# Designing a minibinder for an MmeI-like N-terminal domain

How can a small protein cover hydrophobic side chains on helices and strands while accommodating the charged residues around them? A 65-residue minibinder faces this problem on its target, an MmeI-like N-terminal domain-containing protein from Bacillota. All structures and binding changes here are computed predictions, not experimental observations.

Target: MTDIEKRAAAKKFAEIWKDQGYEKGQSQPFWISLLRDVMGVKNPEQFIIFEDQVVLDHTSFIDGIIPETHVLIEQKGINKDLRKAIKQSDGTMLSPFQQAKRYSADLPYSKRPRWIVTCNFKAFLIYFNHTR

Starting binder: MGYFRFEGLVDTPDELEGPVVFDVDDPNVSEEASAEARDILASVLVNPGVTRDDIRRMARRLAAR

Predicted starting complex, target first:
């Protein structure tokens, strides 16, 4: 894609998703569109995997994984502040990144992500995962 | 005008210089800055060869603008 086409695709994506993301079920169409329409992934449904299960103190789900690039995705609704700690069921205060890092520590070494991306449908925070 | 925004990097003791922030619809971010932020995000998501140092270098260049 040319730079002009990339910019146009990103603007269209932003307009489509403006003021969206109040339902976590919107995560799949959001990521599929981002990967296909903005990033140029031909088969995004084979590129990203949603809803892997990790068993912790409570049943927990990893919101998304991109195996080829070793990315773990932690998705929040549009109203969540990605930098703010949220009280967990065990009383600890964890940001979305800290939640994702805890999930990552419970994965087999071969499945641990190199990158953690937190997202609330309007912003992305990207972290390098040192335990990899 | 902008559709992705870079907010800078946040360090932790043992990590990269922290997160790169992208906003999907931010009128205060230039199109050029948005395109560079989009390229950083795309590199992480779709390029298996990208390194931490590559992303740090791209992020520092964007932040210096």
């Amino acid at each position: 894609m040319t730079d002009i086409e990339k910019r146009a695709a990103a603007k269209k994506f932003a307009e489509i998703w403006k003021d969206q993301g109040y339902e976590k079920g919107q995560s799949q169409p959001f990521w599929i569109s981002l990967l296909r329409d903005v990033m140029g992934v031909k088969n995004p449904e084979q590129f990203i995997i949603f809803e892997d299960q990790v068993v912790l103190d409570h049943t927990s789900f990893i919101d998304g994984i991109i195996p080829e690039t070793h990315v773990l995705i932690e998705q929040k609704g549009i109203n969540k502040d990605l930098r703010k700690a949220i009280k967990q069921s065990d009383g600890t205060m964890l940001s979305p990144f800290q939640q994702a890092k805890r999930y990552s520590a419970d994965l087999p070494y071969s499945k641990r992500p190199r990158w953690i991306v937190t997202c609330n449908f309007k912003a992305f925070l990207i972290y390098f995962n040192h335990t990899r | 005008m902008g559709y992705f925004r870079f907010e800078g990097l946040v360090d932790t003791p043992d990590e990269l210089e922290g997160p790169v922030v992208f906003d999907v619809d931010d009128p205060n971010v230039s199109e050029e800055a948005s395109a560079e932020a989009r390229d950083i995000l795309a590199s992480v998501l779709v390029n298996p060869g990208v390194t931490r140092d590559d992303i740090r270098r791209m992020a520092r260049r964007l932040a210096a603008r």

Each step makes substitutions in the best binder so far, called the parent, and is compared with it.

## Step 1

What do p.Glu7Arg in strand 1 and p.Arg38Gly in helix 1 do together?

Result: Predicted binding is essentially unchanged, so the parent stays. The binder loses its salt bridge to target Arg83 and Arg38's contacts with target Lys6 and Val38. A new bridge from binder Asp39 to Lys6 may compensate.

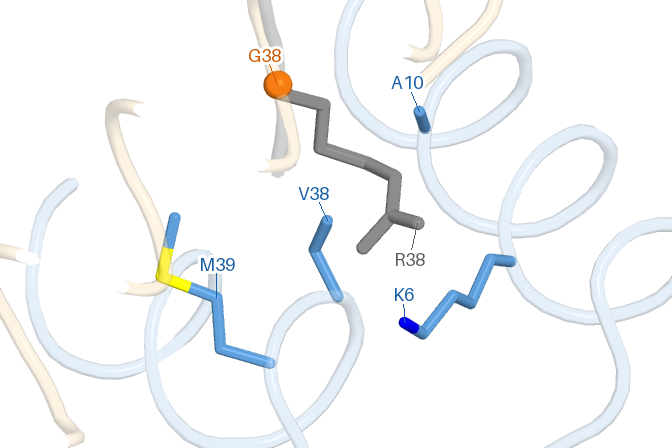
Binder p.Arg38Gly near target Lys6 and Val38, with the old side chain gray, the new residue orange and target residues blue. The close-ups each come from a single predicted structure, whose polar contacts are dashed; some don't hold up in repeat predictions, and the text doesn't count them.

## Step 2

How does p.Pro19Arg in strand 2 fare with the loop substitution p.Asp25Ala?

Result: Predicted affinity holds level, and neither is kept. Arg19 approaches the like-charged target Arg83, and position 25 leaves target Lys18. A backbone hydrogen bond from binder Gly18 to target Ile126 may offset this.

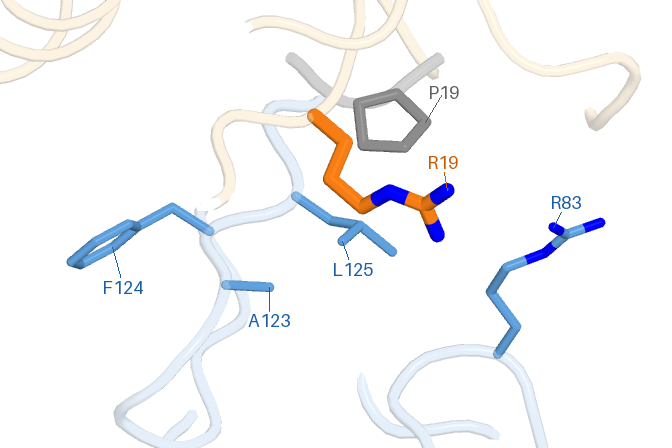
Binder p.Pro19Arg near target Arg83 and Leu125, the old binder overlaid on the new pose.

## Step 3

Do p.Val21Ile in strand 2 and p.Leu41Val in helix 1 matter?

Result: The pair is computed to be neutral and is dropped. The smaller Val41 still reaches target Met39, Phe124 and Ile126, while Ile21 only grazes target Leu125.

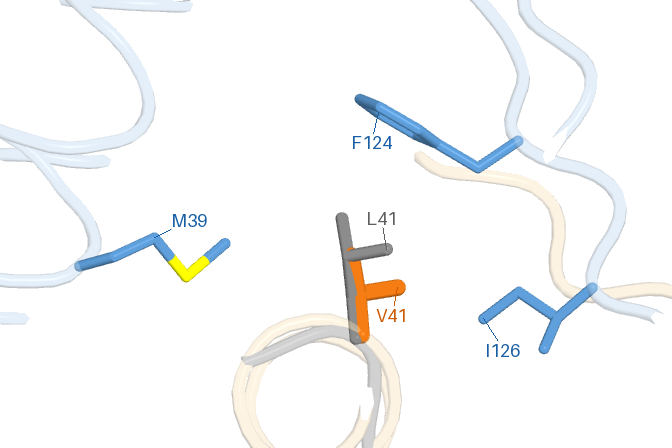
Binder p.Leu41Val beside target Met39, Phe124 and Ile126.

## Step 4

What follows from p.Gly18Val in strand 2?

Result: Predicted binding is stronger, making this the parent. Binder Val18 and Leu16 form backbone hydrogen bonds with target Ile126 and Phe128, respectively. Binder Glu17 gains a salt bridge to target Arg83 and a hydrogen bond to target Tyr127. Valine favors extended backbones more than flexible glycine does, which probably steadies the strand pairing.

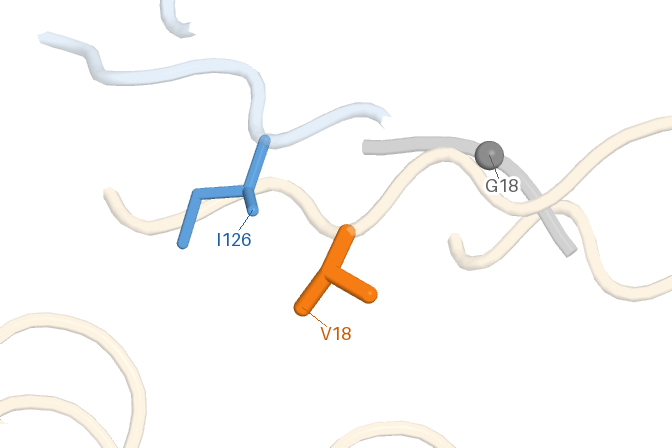
Binder p.Gly18Val beside target Ile126, the old binder overlaid on the new pose.

## Step 5

What happens with N-terminal p.Met1Gly and p.Phe22Leu in strand 2?

Result: Predicted affinity rises, and both carry forward. Leu22 keeps target Phe13, Ala14 and the backbone bond to Lys122, but gives up target Trp17, Phe30, Phe121 and Phe124. Position 1 has no lasting contact either way, so the contacts do not explain the gain.

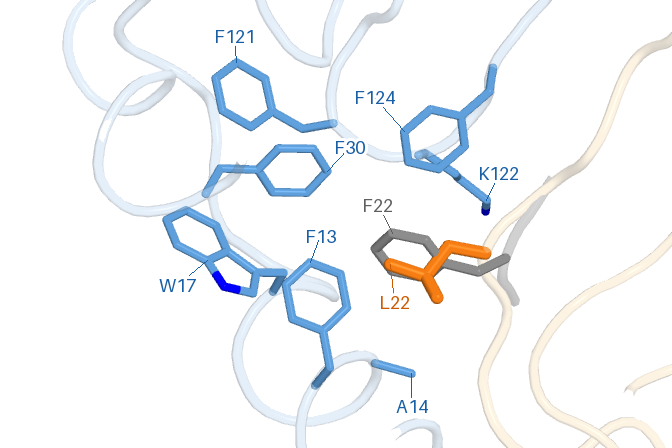
Binder p.Phe22Leu among target Phe13, Ala14, Trp17 and Lys122.

## Step 6

How do p.Phe4Ala in strand 1 and p.Arg52Asn in helix 2 compare with the parent?

Result: This is a far poorer predicted binder and is discarded. Position 4 loses target Ala10 and Val38, and binder Tyr3 loses target Ala10, Lys11 and Ala14. Asn52 retains target Phe128 and hydrogen-bonds to target Arg114. Removing the aromatic ring seems the likelier cause, though it is not tested alone.

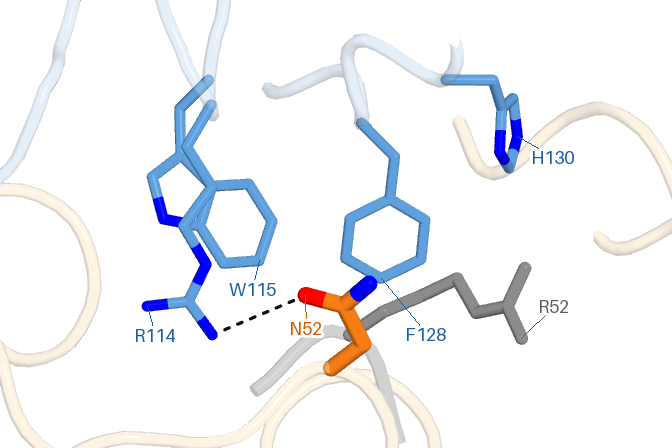
Binder p.Arg52Asn near target Arg114, Phe128 and His130.

## Step 7

What comes of p.Pro19Thr in strand 2 with p.Asn47His in a loop?

Result: Predicted binding is improved, and both join the parent. Thr19 stays against target Leu125 and adds a hydrogen bond to target Arg83, while position 47 still only brushes target Thr69. Threonine may suit a strand better than proline, but neither substitution is isolated.

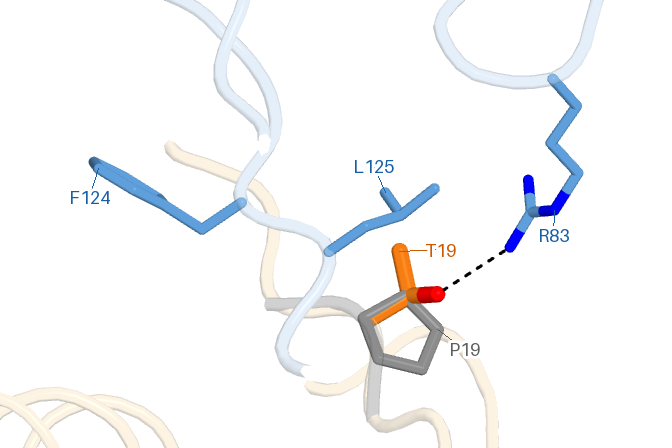
Binder p.Pro19Thr beside target Arg83 and Leu125.

## Step 8

How are p.Val21Met in strand 2 and p.Leu41Met in helix 1 received?

Result: Predicted affinity hardly moves, and the parent stands. Met21 keeps target Ala123, while Met41 holds target Met39 and Phe124 but loses Ile126. New contacts from binder Phe4 to target Phe13 and Leu34 may balance this.

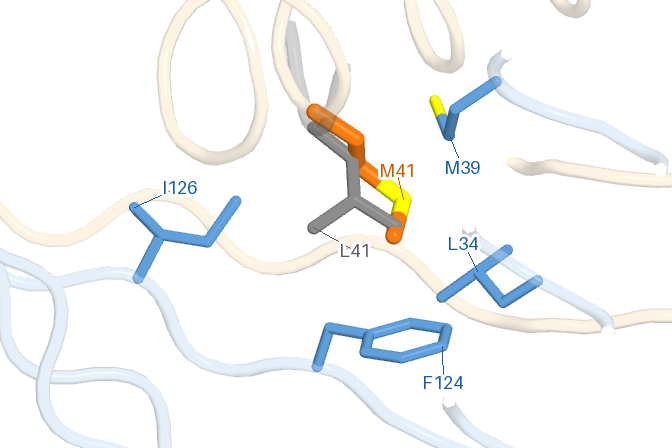
Binder p.Leu41Met near target Met39, Phe124 and Ile126.

## Step 9

What is the effect of p.Thr19Ile in strand 2 plus p.Ile40Val in helix 1?

Result: Predicted binding is similar, so neither is adopted. Ile19 keeps target Leu125 without hydrogen-bonding to target Arg83, suggesting that bond is dispensable. Position 40 remains at the fringe of target Ile126.

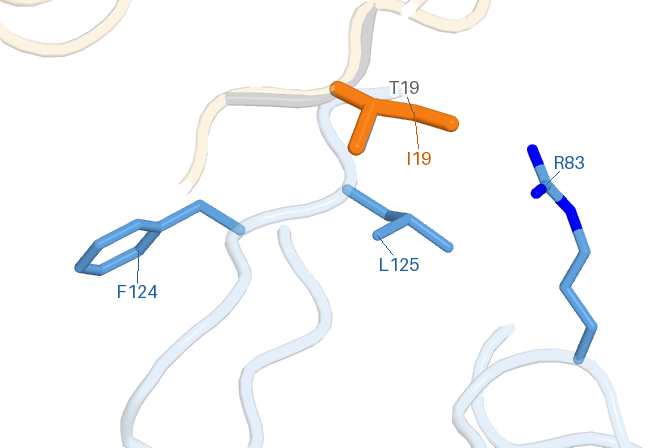
Binder p.Thr19Ile beside target Arg83 and Leu125.

## Step 10

Where do p.Glu15Leu in strand 2 and p.Val24Gly in a loop lead?

Result: Predicted affinity stays near that of the parent, which is retained. Leu15 settles against target Tyr127, while Gly24 loses target Ala14 and Lys18, possibly an even trade.

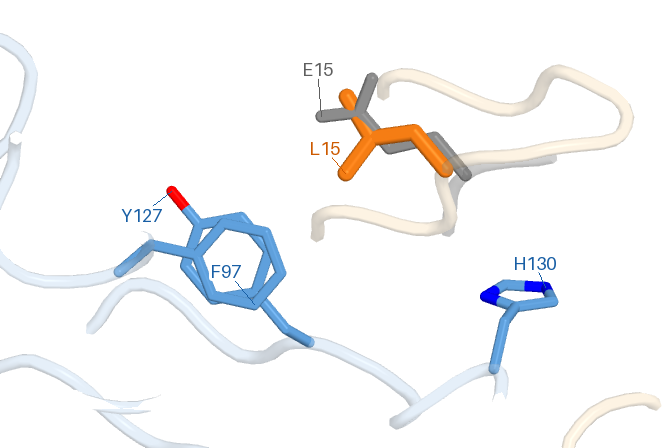
Binder p.Glu15Leu near target Phe97, Tyr127 and His130.

## Step 11

What do the acids from p.Thr19Glu in strand 2 and p.Ser30Asp in a loop do?

Result: They are computed to be neutral and are not kept. Salt bridges link binder Glu19 to target Arg83 and binder Asp25 to target Lys18, while position 30 stays off the target. The cost of desolvating charges may cancel their attraction.

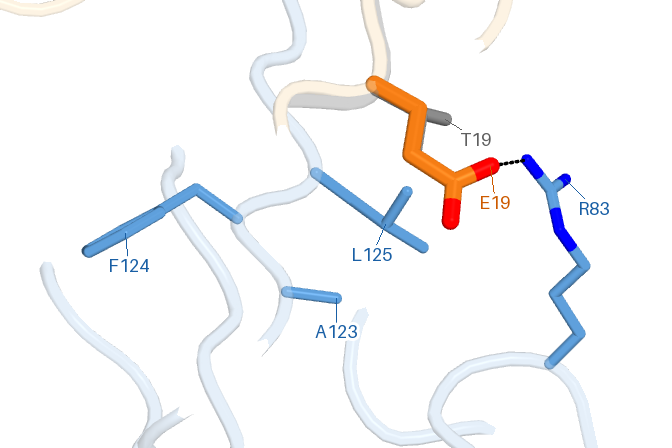
Binder p.Thr19Glu beside target Arg83 and Leu125.

## Step 12

What if p.Thr19Glu comes with p.Val46Ala in helix 1?

Result: Predicted binding is about the same, leaving the parent in place. Glu19 again pairs with target Arg83. The shorter Ala46 leaves target Met39 and only skims Val41 and Phe47, apparently at little cost.

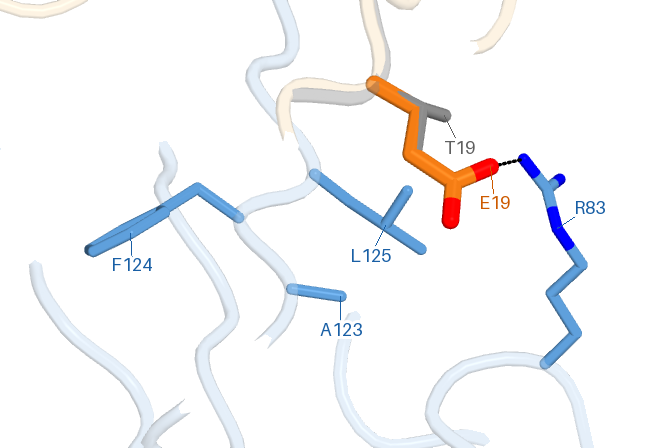
Binder p.Thr19Glu near target Arg83, Ala123 and Leu125.

## Step 13

How does p.Val44Thr in helix 1 fare?

Result: Predicted affinity is steady, and valine stays. Threonine is more polar but similarly shaped, which may be why it still fits against target Trp115 and Ile126.

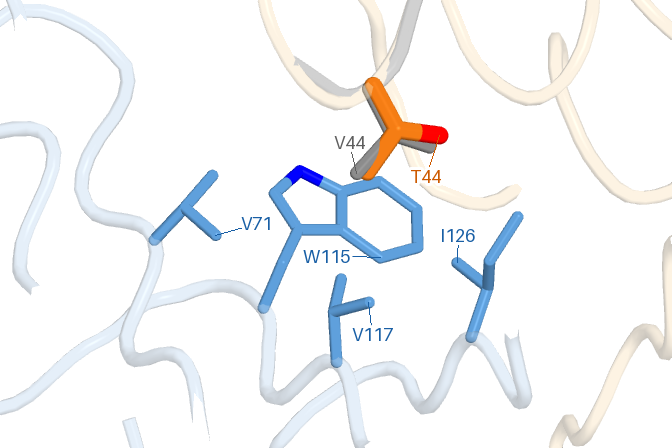
Binder p.Val44Thr beside target Trp115 and Ile126.

## Step 14

Does p.Val18Ile in strand 2 make a difference?

Result: The variant is a comparable predicted binder and is set aside. The backbone bond to target Ile126 persists, consistent with both β-branched residues suiting a strand.

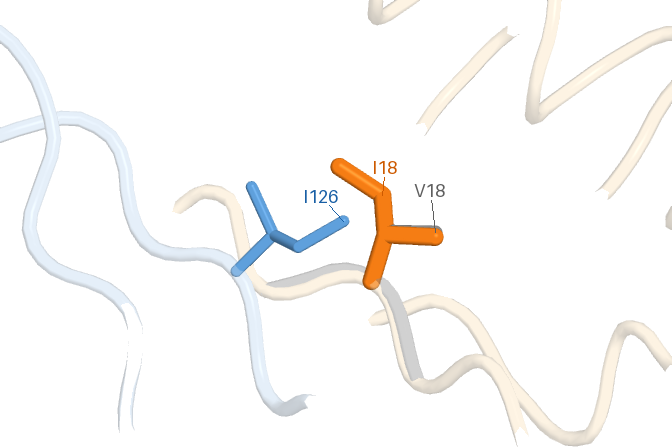
Binder p.Val18Ile beside target Ile126.

## Step 15

What does p.Val20Trp do in strand 2?

Result: Predicted affinity falls sharply, so valine is retained. Trp20 keeps the backbone bond to target Phe124 and adds packing against Phe124 and Ile126. Target His130 loses its hydrogen bond with binder Arg52 and gains one with binder Asp14. The bulky ring may strain the fit, but the contacts alone do not explain the drop.

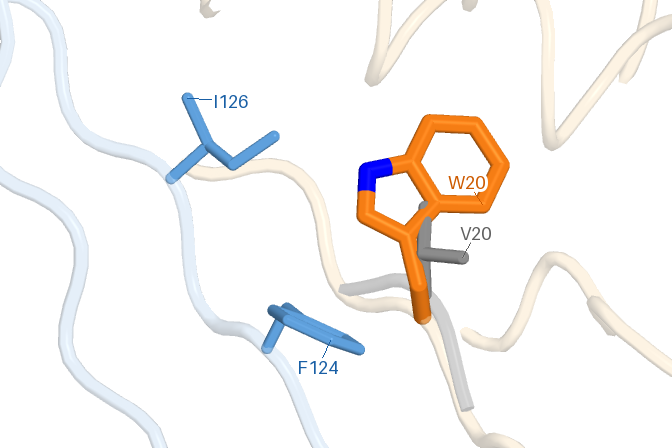
Binder p.Val20Trp beside target Phe124 and Ile126.

## Step 16

What does p.Glu15Phe do in the same strand?

Result: Predicted binding is effectively unchanged, and the parent continues. The ring rests against target Phe97 and Tyr127, whereas glutamate only grazes Tyr127 and His130, so extra contact need not help.

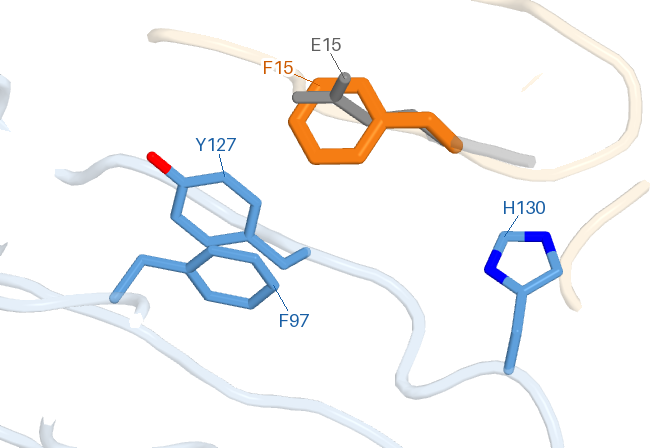
Binder p.Glu15Phe near target Phe97, Tyr127 and His130.

## Step 17

What follows from p.Tyr3Asp in a loop and p.Leu41Arg in helix 1?

Result: Little changes in predicted affinity, and neither carries forward. Asp3 keeps only target Ala10, losing Lys11 and Ala14. Arg41 preserves leucine's contacts with target Met39, Phe124 and Ile126, perhaps through its aliphatic stem.

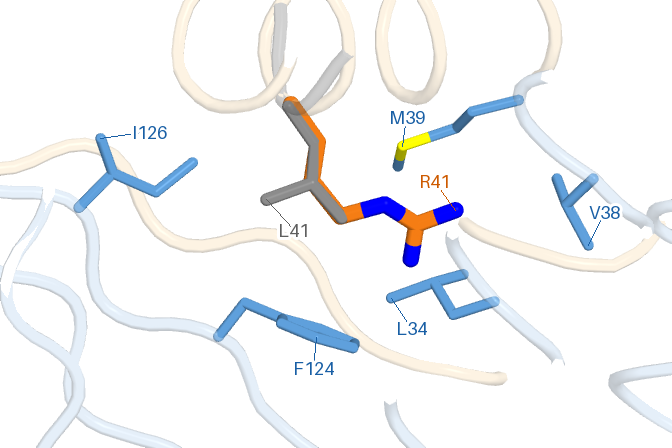
Binder p.Leu41Arg near target Met39, Phe124 and Ile126.

## Step 18

How do p.Glu17Tyr in strand 2 and p.Pro48Asn in a loop perform?

Result: The combination is computed to be neutral, so the parent remains. Tyr17 replaces the salt bridge to target Arg83 with a hydrogen bond and lies against target Leu125 and Tyr127. Asn48 meets target Glu68 and Thr69 more loosely than proline does.

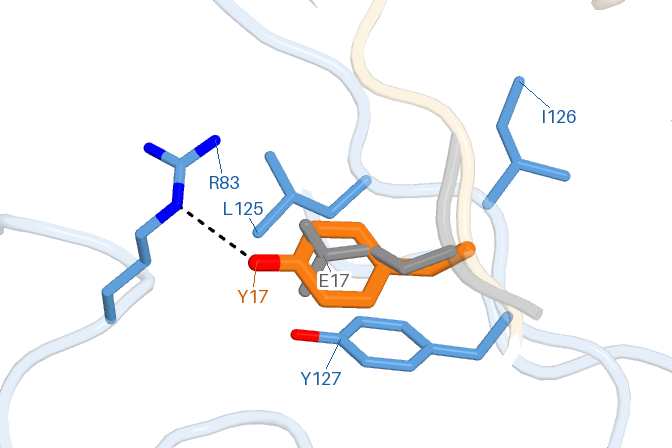
Binder p.Glu17Tyr near target Arg83, Leu125 and Tyr127.

## What this target wants

The best design in the series carries p.Met1Gly, p.Gly18Val, p.Pro19Thr, p.Phe22Leu and p.Asn47His. It is a far better predicted binder than the start, and its interface is modelled with confidence.

Final binder: GGYFRFEGLVDTPDELEVTVVLDVDDPNVSEEASAEARDILASVLVHPGVTRDDIRRMARRLAAR

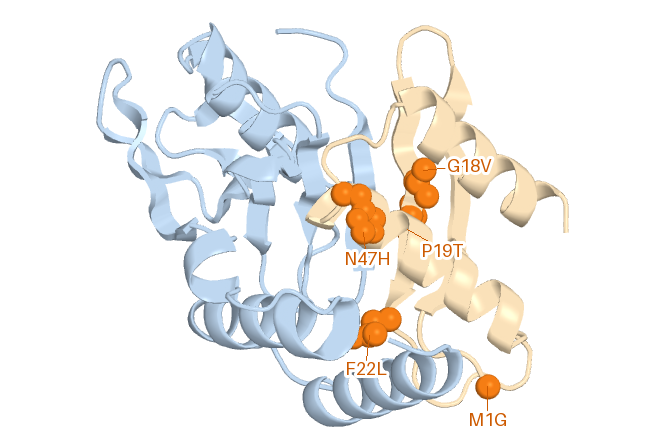
The final complex, with the target pale blue, the binder pale orange and side chains that differ from the start as orange spheres.

The predictions favor a binder strand whose positions 16, 18, 20 and 22 pair through the backbone with target Phe128, Ile126, Phe124 and Lys122. Valine or isoleucine suits position 18, valine suits 20, and leucine fits at 22. Threonine, isoleucine and glutamate appear interchangeable at 19.

Beside this strand, binder Phe4 seems to supply an important aromatic contact with target Ala10 and Val38. Binder Leu41, Val44, Leu45 and Val46 cover the hydrophobic surface around target Met39, Trp115 and Ile126. Nonpolar side chains fit there, although 41, 44 and 46 tolerate some variation and 45 is untested.

The predictions disfavor tryptophan at 20 and the combination of alanine at 4 with asparagine at 52. Extra salt bridges, or hydrophobic contacts at position 15, bring no clear predicted gain.